# Tuning an antibody against a ParB/Sulfiredoxin domain-containing protein

The target is a bacterial ParB/Sulfiredoxin domain-containing protein.

Target sequence: MPVIDLAWHLDLPFWANGGKPFKVRPSAVAADRSRYPAQWERTMAADLRFALHARTRSTGQVVILDGIHRLLKASILGWPTVNVRLLTEADLDDIAIAAPR

Starting antibody Fv: VH: QVQLVQSGAEVKKPGSSVKVSCKASGGSSLLDAFSWVRQAPGQGLEWMGWIIQLYDIANYAQKFQGRVIITADESSNTAYMELNSLKSEDTAVYYCAKGSLRRLSDDGYLSLAAIDIWGQGTMVTVSS VL: DIVLTQTPLSLPVSLGDQASISCRSSQSLLDSDGNTYFHWYLQKPGQSPKLLIYKVSNRASGVPDRFSGSGSGTDFTLKISRVEAEDLGVYFCSQVNSSAEVTFGAGTKLELK

Computed backbone of the complex, before any changes:
Amino acid sequence: MPVIDLAWHLDLPFWANGGKPFKVRPSAVAADRSRYPAQWERTMAADLRFALHARTRSTGQVVILDGIHRLLKASILGWPTVNVRLLTEADLDDIAIAAPR
Amino acid sequence: QVQLVQSGAEVKKPGSSVKVSCKASGGSSLLDAFSWVRQAPGQGLEWMGWIIQLYDIANYAQKFQGRVIITADESSNTAYMELNSLKSEDTAVYYCAKGSLRRLSDDGYLSLAAIDIWGQGTMVTVSS
Amino acid sequence: DIVLTQTPLSLPVSLGDQASISCRSSQSLLDSDGNTYFHWYLQKPGQSPKLLIYKVSNRASGVPDRFSGSGSGTDFTLKISRVEAEDLGVYFCSQVNSSAEVTFGAGTKLELK
Repeated sequence: MPVIDLAWHLDLPFWANGGKPFKVRPSAVAADRSRYPAQWERTMAADLRFALHARTRSTGQVVILDGIHRLLKASILGWPTVNVRLLTEADLDDIAIAAPR
Repeated sequence: QVQLVQSGAEVKKPGSSVKVSCKASGGSSLLDAFSWVRQAPGQGLEWMGWIIQLYDIANYAQKFQGRVIITADESSNTAYMELNSLKSEDTAVYYCAKGSLRRLSDDGYLSLAAIDIWGQGTMVTVSS
Repeated sequence: DIVLTQTPLSLPVSLGDQASISCRSSQSLLDSDGNTYFHWYLQKPGQSPKLLIYKVSNRASGVPDRFSGSGSGTDFTLKISRVEAEDLGVYFCSQVNSSAEVTFGAGTKLELK
């Protein structure tokens, strides 16, 4: 899946700052690695052989459920695409974000 | 700072449906969740479900599964709760509430951590 | 199926009293991430509920330090060191589990003698 179609995720404040959640955008880590050395290290350690987990929103837009560090690494390395696994309804039932039916 | 403003009171007949809106002002993000909680007169709080805006995934309490539809409109910062097949026992104040998220693992999925900011409530009366 | 049991259901007090409210869970609320997603809410007469204490012991913004929360696992306590008139209302405990389910206790009404 093209990285450019997923890049909007990198501007969301997914990561913690000083123990406070949802304060740091992945794009900020790429722009200033010296300010965010732990997040940079984890990004560079990400394994791009493993597919990102995603689903399709009702609008048709693909959203990443898991793999933001992998997405950032792919973006930094200039990769045109990443591997994405679209989760089924059964997959969503197996993860803790949805109640069993 | 953040405020949730709900639609006005409604009187409904048994068997009908109601759709309550909840508009967020003063700041909203895709990393927010909306919960719906109801309170029958003189009773406690009953959670109905929630939606993660980013994922567009709604999660419902078992009691309401199949009767409730929770949606959110990102462009208007508005969440909706629709309750179908109304009965007199559904007479209650319906609250929307904004929830904070947490990660289930380090780079993993988002889920609800807490309910924080509450709307003013919408009285729904179901009577013949 | 997590059940939260609050005691007492009614707590009559005089202004200036200490107050203590208990909430017990049918299962441990310790999450695998080491946090406990257990919260207290206050609903004053005629108002919406408001978050009072989150994650067991953290006071929400603007909550006075006379409120303190404690507990772990299955047993949790909310204490008010000196009850003031604005503290009257119904207190609810709540949990959010890893299956994305929210449960509330039945409530404790803090009221004047």

Every structure and outcome here is a computer prediction, and none has been confirmed by experiment.

## The heavy-chain loops and the light-chain edge

Problem: What does H:p.Ile57Leu/H:p.Leu104Asp do in CDR-H2 and CDR-H3? (H: and L: mark the antibody's heavy and light chains, numbered sequentially; target residues have no prefix.)

Solution: The variant ranks higher than the start and becomes the incumbent, the design that carries forward. H:Leu57 rests against Arg55, Leu92 and Ile97, as isoleucine did, while H:Asp104 gives up leucine's contact with Ala96. Nearby, H:Asp106 gains hydrogen bonds to Trp15 and Gln39, although H:Leu31 loses touch with Phe22. This comparison cannot divide the credit between the mutations.

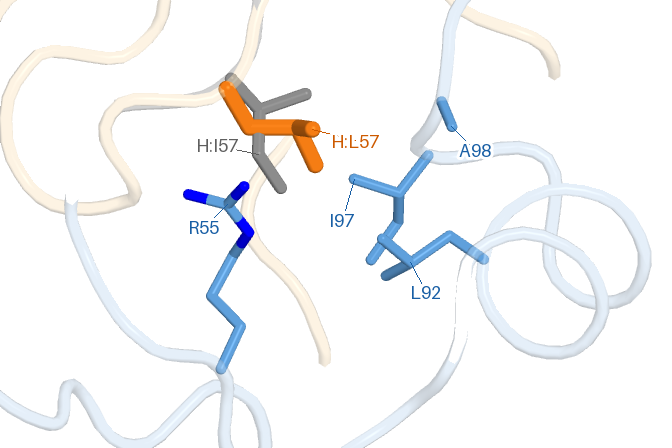
H:p.Ile57Leu, with the old side chain gray, the new one orange, and target residues Arg55, Leu92, Ile97 and Ala98 blue. Here and below, any dashes link polar atoms that lie close in one sampled model; the description keeps to bonds found in a majority of the models.

Problem: How does an added charge in CDR-L3, L:p.Ser99Asp, fare?

Solution: It ranks about level with the incumbent, which stays. Serine only grazes Arg101 and aspartate only grazes Ala96, so the charge appears to find no useful partner.

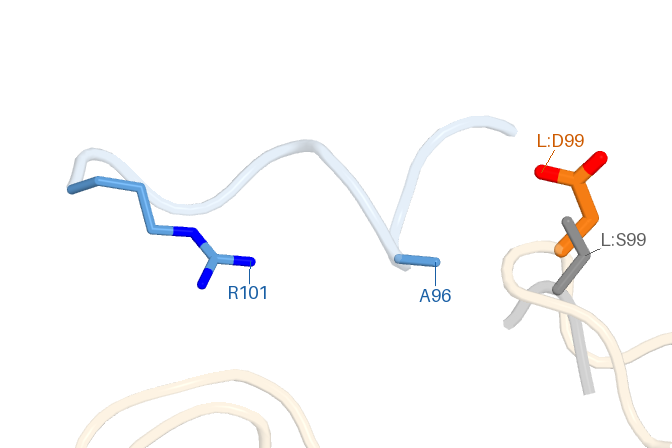
L:p.Ser99Asp with target residues Ala96 and Arg101.

## The target strands around Arg55 and Leu65

Problem: What follows from H:p.Tyr55Asp in CDR-H2?

Solution: This is expected to be a much weaker binder. Tyrosine hydrogen-bonds to the Leu65 backbone and lies against Leu65 and Ile97. Aspartate keeps a backbone bond to Arg55 and touches Val63 and Leu65, but the bond to Leu65 disappears, and both this residue and H:Tyr109 lose Ile97. Placing a charge among hydrophobic side chains probably adds to the cost.

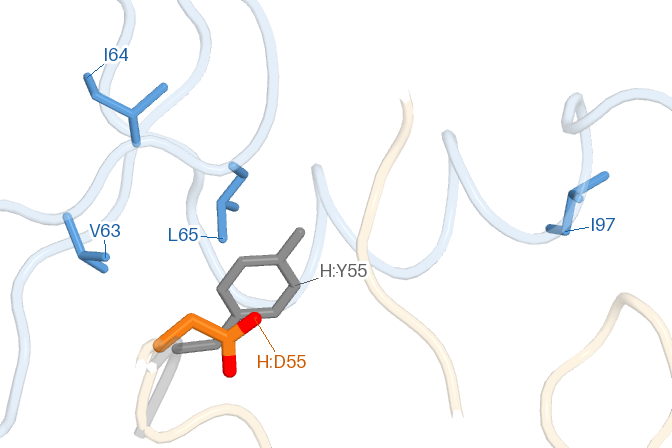
H:p.Tyr55Asp with target residues Val63, Ile64, Leu65 and Ile97.

Problem: What about the opposite exchange next door, H:p.Asp56Tyr?

Solution: The variant ranks lower. Tyrosine preserves the backbone bond to Arg55 and the contact with Arg57, but lacks aspartate's hydrogen bonds to Ser58. Those missing bonds or the ring's bulk could be responsible, and this variant alone cannot tell which.

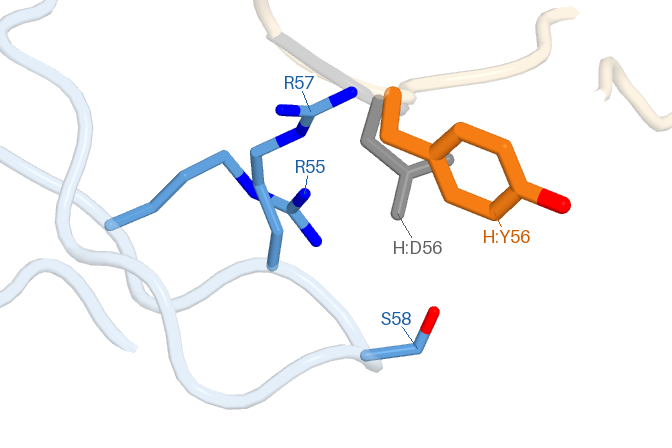
H:p.Asp56Tyr with target residues Arg55, Arg57 and Ser58.

Problem: How does a larger ring in CDR-H3, H:p.Tyr109Trp, compare?

Solution: Predicted binding is essentially unchanged, and tyrosine stays. Both rings contact Leu65, Asp66, Ile95 and Ile97. Tryptophan gives up a hydrogen bond to His53 while reaching Leu87, Leu92 and Pro100, so broader hydrophobic contact may offset the polar loss.

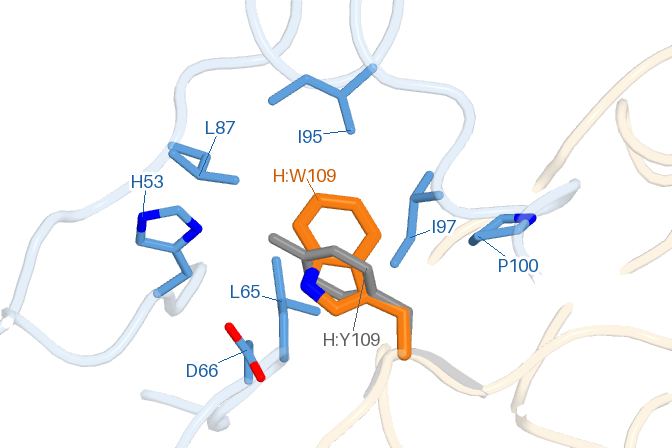
H:p.Tyr109Trp with target residues including His53, Leu65, Leu87 and Pro100.

Problem: Back in CDR-H2, what is the effect of H:p.Tyr55Leu?

Solution: A weaker binder is expected. Like aspartate, leucine touches Val63 and Leu65 but loses Ile97 and the hydrogen bond to Leu65, and H:Tyr109 again loses Ile97. The penalty is smaller than aspartate's, plausibly because leucine suits these nonpolar neighbours.

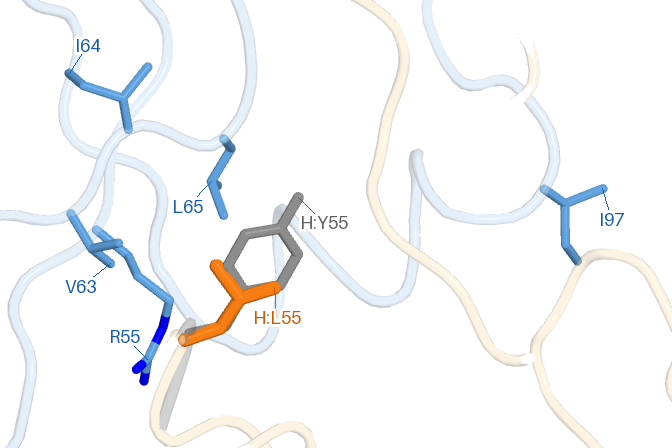
H:p.Tyr55Leu with target residues including Arg55, Val63, Leu65 and Ile97.

## The CDR3 loops

Problem: What happens when L:p.Glu101Asn removes a charge from CDR-L3?

Solution: The ranking hardly moves, and the incumbent stands. Neither side chain makes lasting contact with the target, which likely explains the indifference.

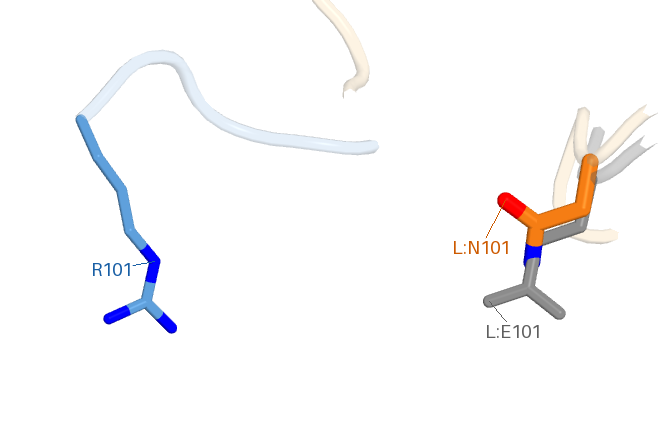
L:p.Glu101Asn with target residue Arg101.

Problem: How does CDR-H3 respond to H:p.Gly108Tyr?

Solution: This variant ranks far lower. Glycine just brushes Leu65 and Asp66, and tyrosine adds only a faint contact with Ile68. However, the antibody shifts on the target: H:Asp56 loses its backbone bond to Arg55, H:Leu57 its contact with Arg55, and H:Asp106 its backbone bond to Trp15. The loop may need glycine's small size or backbone flexibility.

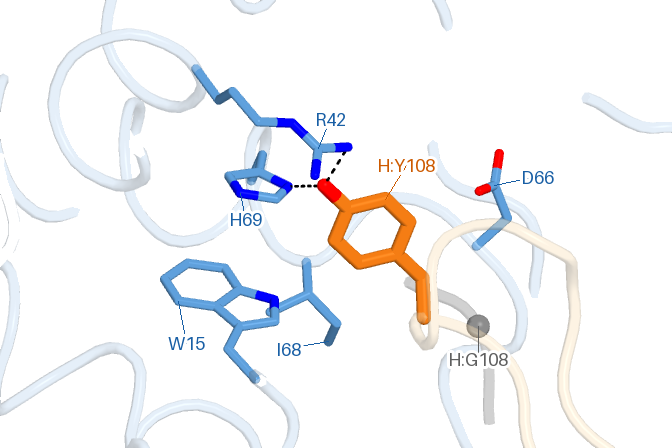
H:p.Gly108Tyr, with the old binder laid onto the new pose, and target residues Trp15, Arg42, Asp66, Ile68 and His69.

Problem: What does H:p.Leu110Phe do further along that loop?

Solution: It is expected to bind more weakly. Leucine leans on Phe22, whereas phenylalanine meets both Phe14 and Phe22, and H:Leu31 regains Phe22. These added contacts do not explain the decline.

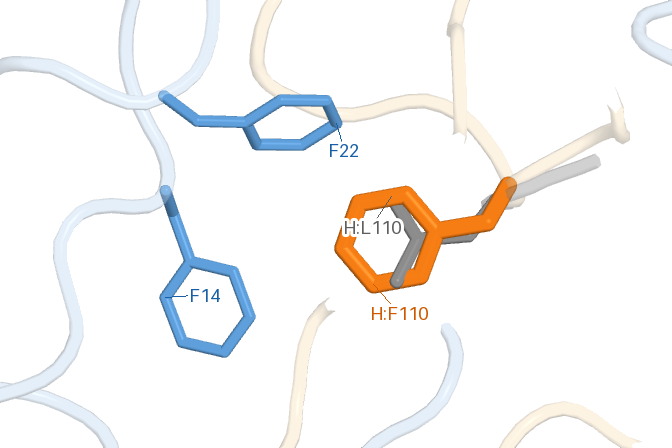
H:p.Leu110Phe with target residues Phe14 and Phe22.

## CDR-H2 and CDR-H3 across the site

Problem: What comes of pairing two CDR-H2 mutations, H:p.Tyr55Leu/H:p.Leu57Ile?

Solution: The pair ranks far below the incumbent. The hydrogen bond to Leu65 goes again, and now neither mutated residue reaches Ile97. Because H:p.Tyr55Leu alone costs less, H:Leu57 appears preferable to isoleucine, at least in this background.

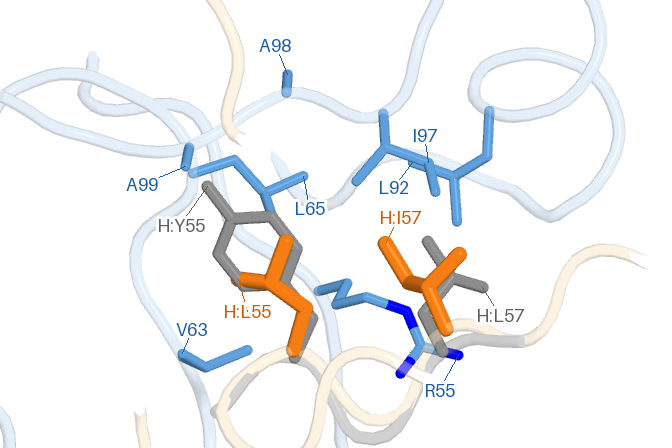
H:p.Tyr55Leu/H:p.Leu57Ile with target residues including Arg55, Leu65, Leu92 and Ile97.

Problem: Where does H:p.Asp56Leu, in the same loop, land?

Solution: It ranks about the same, so aspartate stays. Leucine keeps the Arg57 contact but loses the hydrogen bonds to Arg55 and Ser58, while H:Arg103 loses its bond to Phe14. The Ser58 bonds therefore look dispensable, suggesting that tyrosine's penalty here comes from its size or shape.

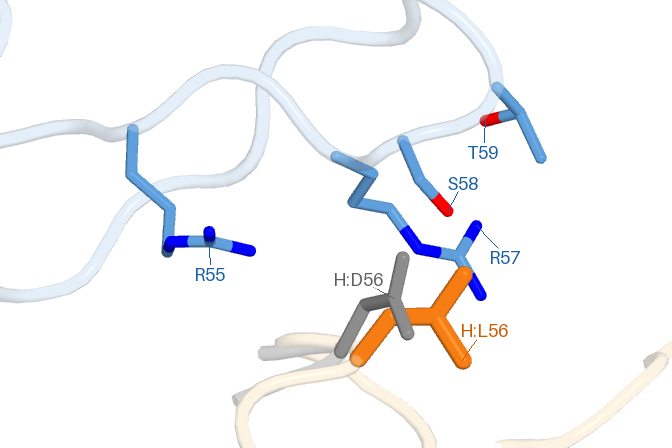
H:p.Asp56Leu with target residues Arg55, Arg57, Ser58 and Thr59.

Problem: What is the result of H:p.Leu54Trp, also in CDR-H2?

Solution: A far weaker binder is predicted. Leucine nestles against Trp8, Phe14 and Val63 while its backbone bonds to Arg57. The variant cannot be placed reliably on the target, so its contacts are unknown, but tryptophan may be too large for this hydrophobic patch.

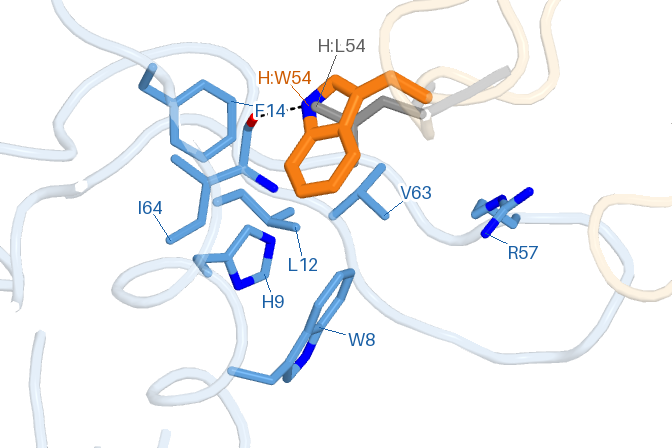
H:p.Leu54Trp with target residues including Trp8, Phe14, Arg57 and Val63.

Problem: How does H:p.Leu54Val/H:p.Gly108Leu, spanning both loops, perform?

Solution: It ranks much lower, again without a trustworthy pose. Valine may fall short of the patch that H:Leu54 covers, and leucine may crowd the space H:Gly108 occupies beside Leu65 and Asp66. Neither mutation is tested alone, so the blame cannot be assigned.

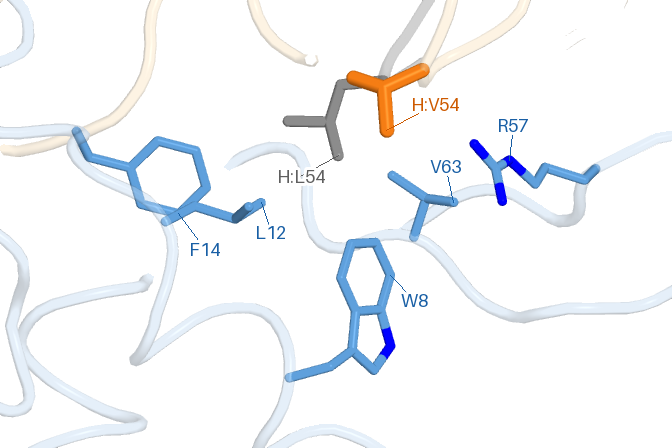
H:p.Leu54Val with target residues Trp8, Leu12, Phe14, Arg57 and Val63.

Problem: What does H:p.Ser105Glu change in CDR-H3?

Solution: The variant is expected to be a stronger binder and becomes the incumbent. Serine has no stable target partner, whereas the longer, negatively charged glutamate forms a salt bridge with Arg42 on a target helix. That pairing probably drives the gain, perhaps helped by a new hydrogen bond from H:Asp107 to the Gly67 backbone.

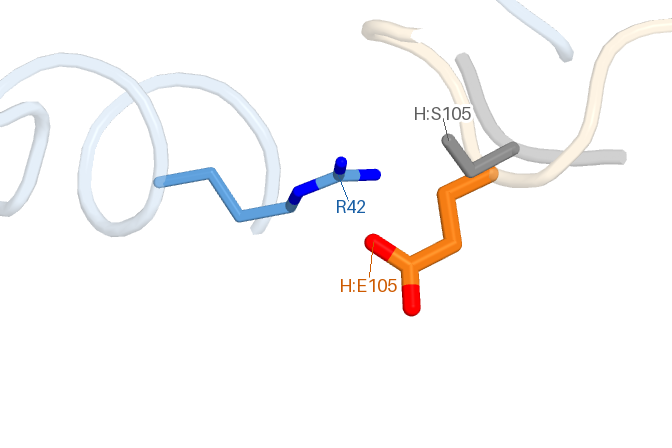
H:p.Ser105Glu with target residue Arg42.

## The whole interface

The best design overall carries H:p.Ile57Leu/H:p.Leu104Asp/H:p.Ser105Glu. It ranks higher than the start and has a confidently predicted interface, in which H:Asp104 now contacts Pro100 and Arg101.

Final design: VH: QVQLVQSGAEVKKPGSSVKVSCKASGGSSLLDAFSWVRQAPGQGLEWMGWIIQLYDLANYAQKFQGRVIITADESSNTAYMELNSLKSEDTAVYYCAKGSLRRDEDDGYLSLAAIDIWGQGTMVTVSS VL: DIVLTQTPLSLPVSLGDQASISCRSSQSLLDSDGNTYFHWYLQKPGQSPKLLIYKVSNRASGVPDRFSGSGSGTDFTLKISRVEAEDLGVYFCSQVNSSAEVTFGAGTKLELK

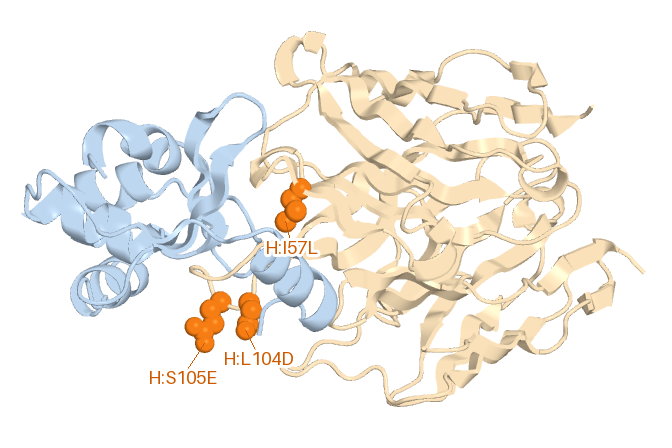
The final complex, with the target pale blue, the binder pale orange and the side chains that differ from the start as orange spheres.

The predictions favor an interface carried by CDR-H2 and CDR-H3. In CDR-H2, that means a medium-sized hydrophobe, H:Leu54, against Trp8, Phe14 and Val63; a ring that can also hydrogen-bond, H:Tyr55, at Leu65; and H:Leu57 against Leu92. In CDR-H3, they favor the acidic H:Glu105 beside H:Asp106 at Arg42, a compact H:Gly108, H:Tyr109 or a tryptophan over Leu65 and Ile95, and the aliphatic H:Leu110 at Phe22.

Leucine can stand in for H:Asp56, and the tested light-chain mutations matter little. The predictions argue against replacing H:Tyr55 with a smaller side chain, especially an acidic one, and against putting bulky aromatics in place of H:Leu54, H:Asp56, H:Gly108 or H:Leu110.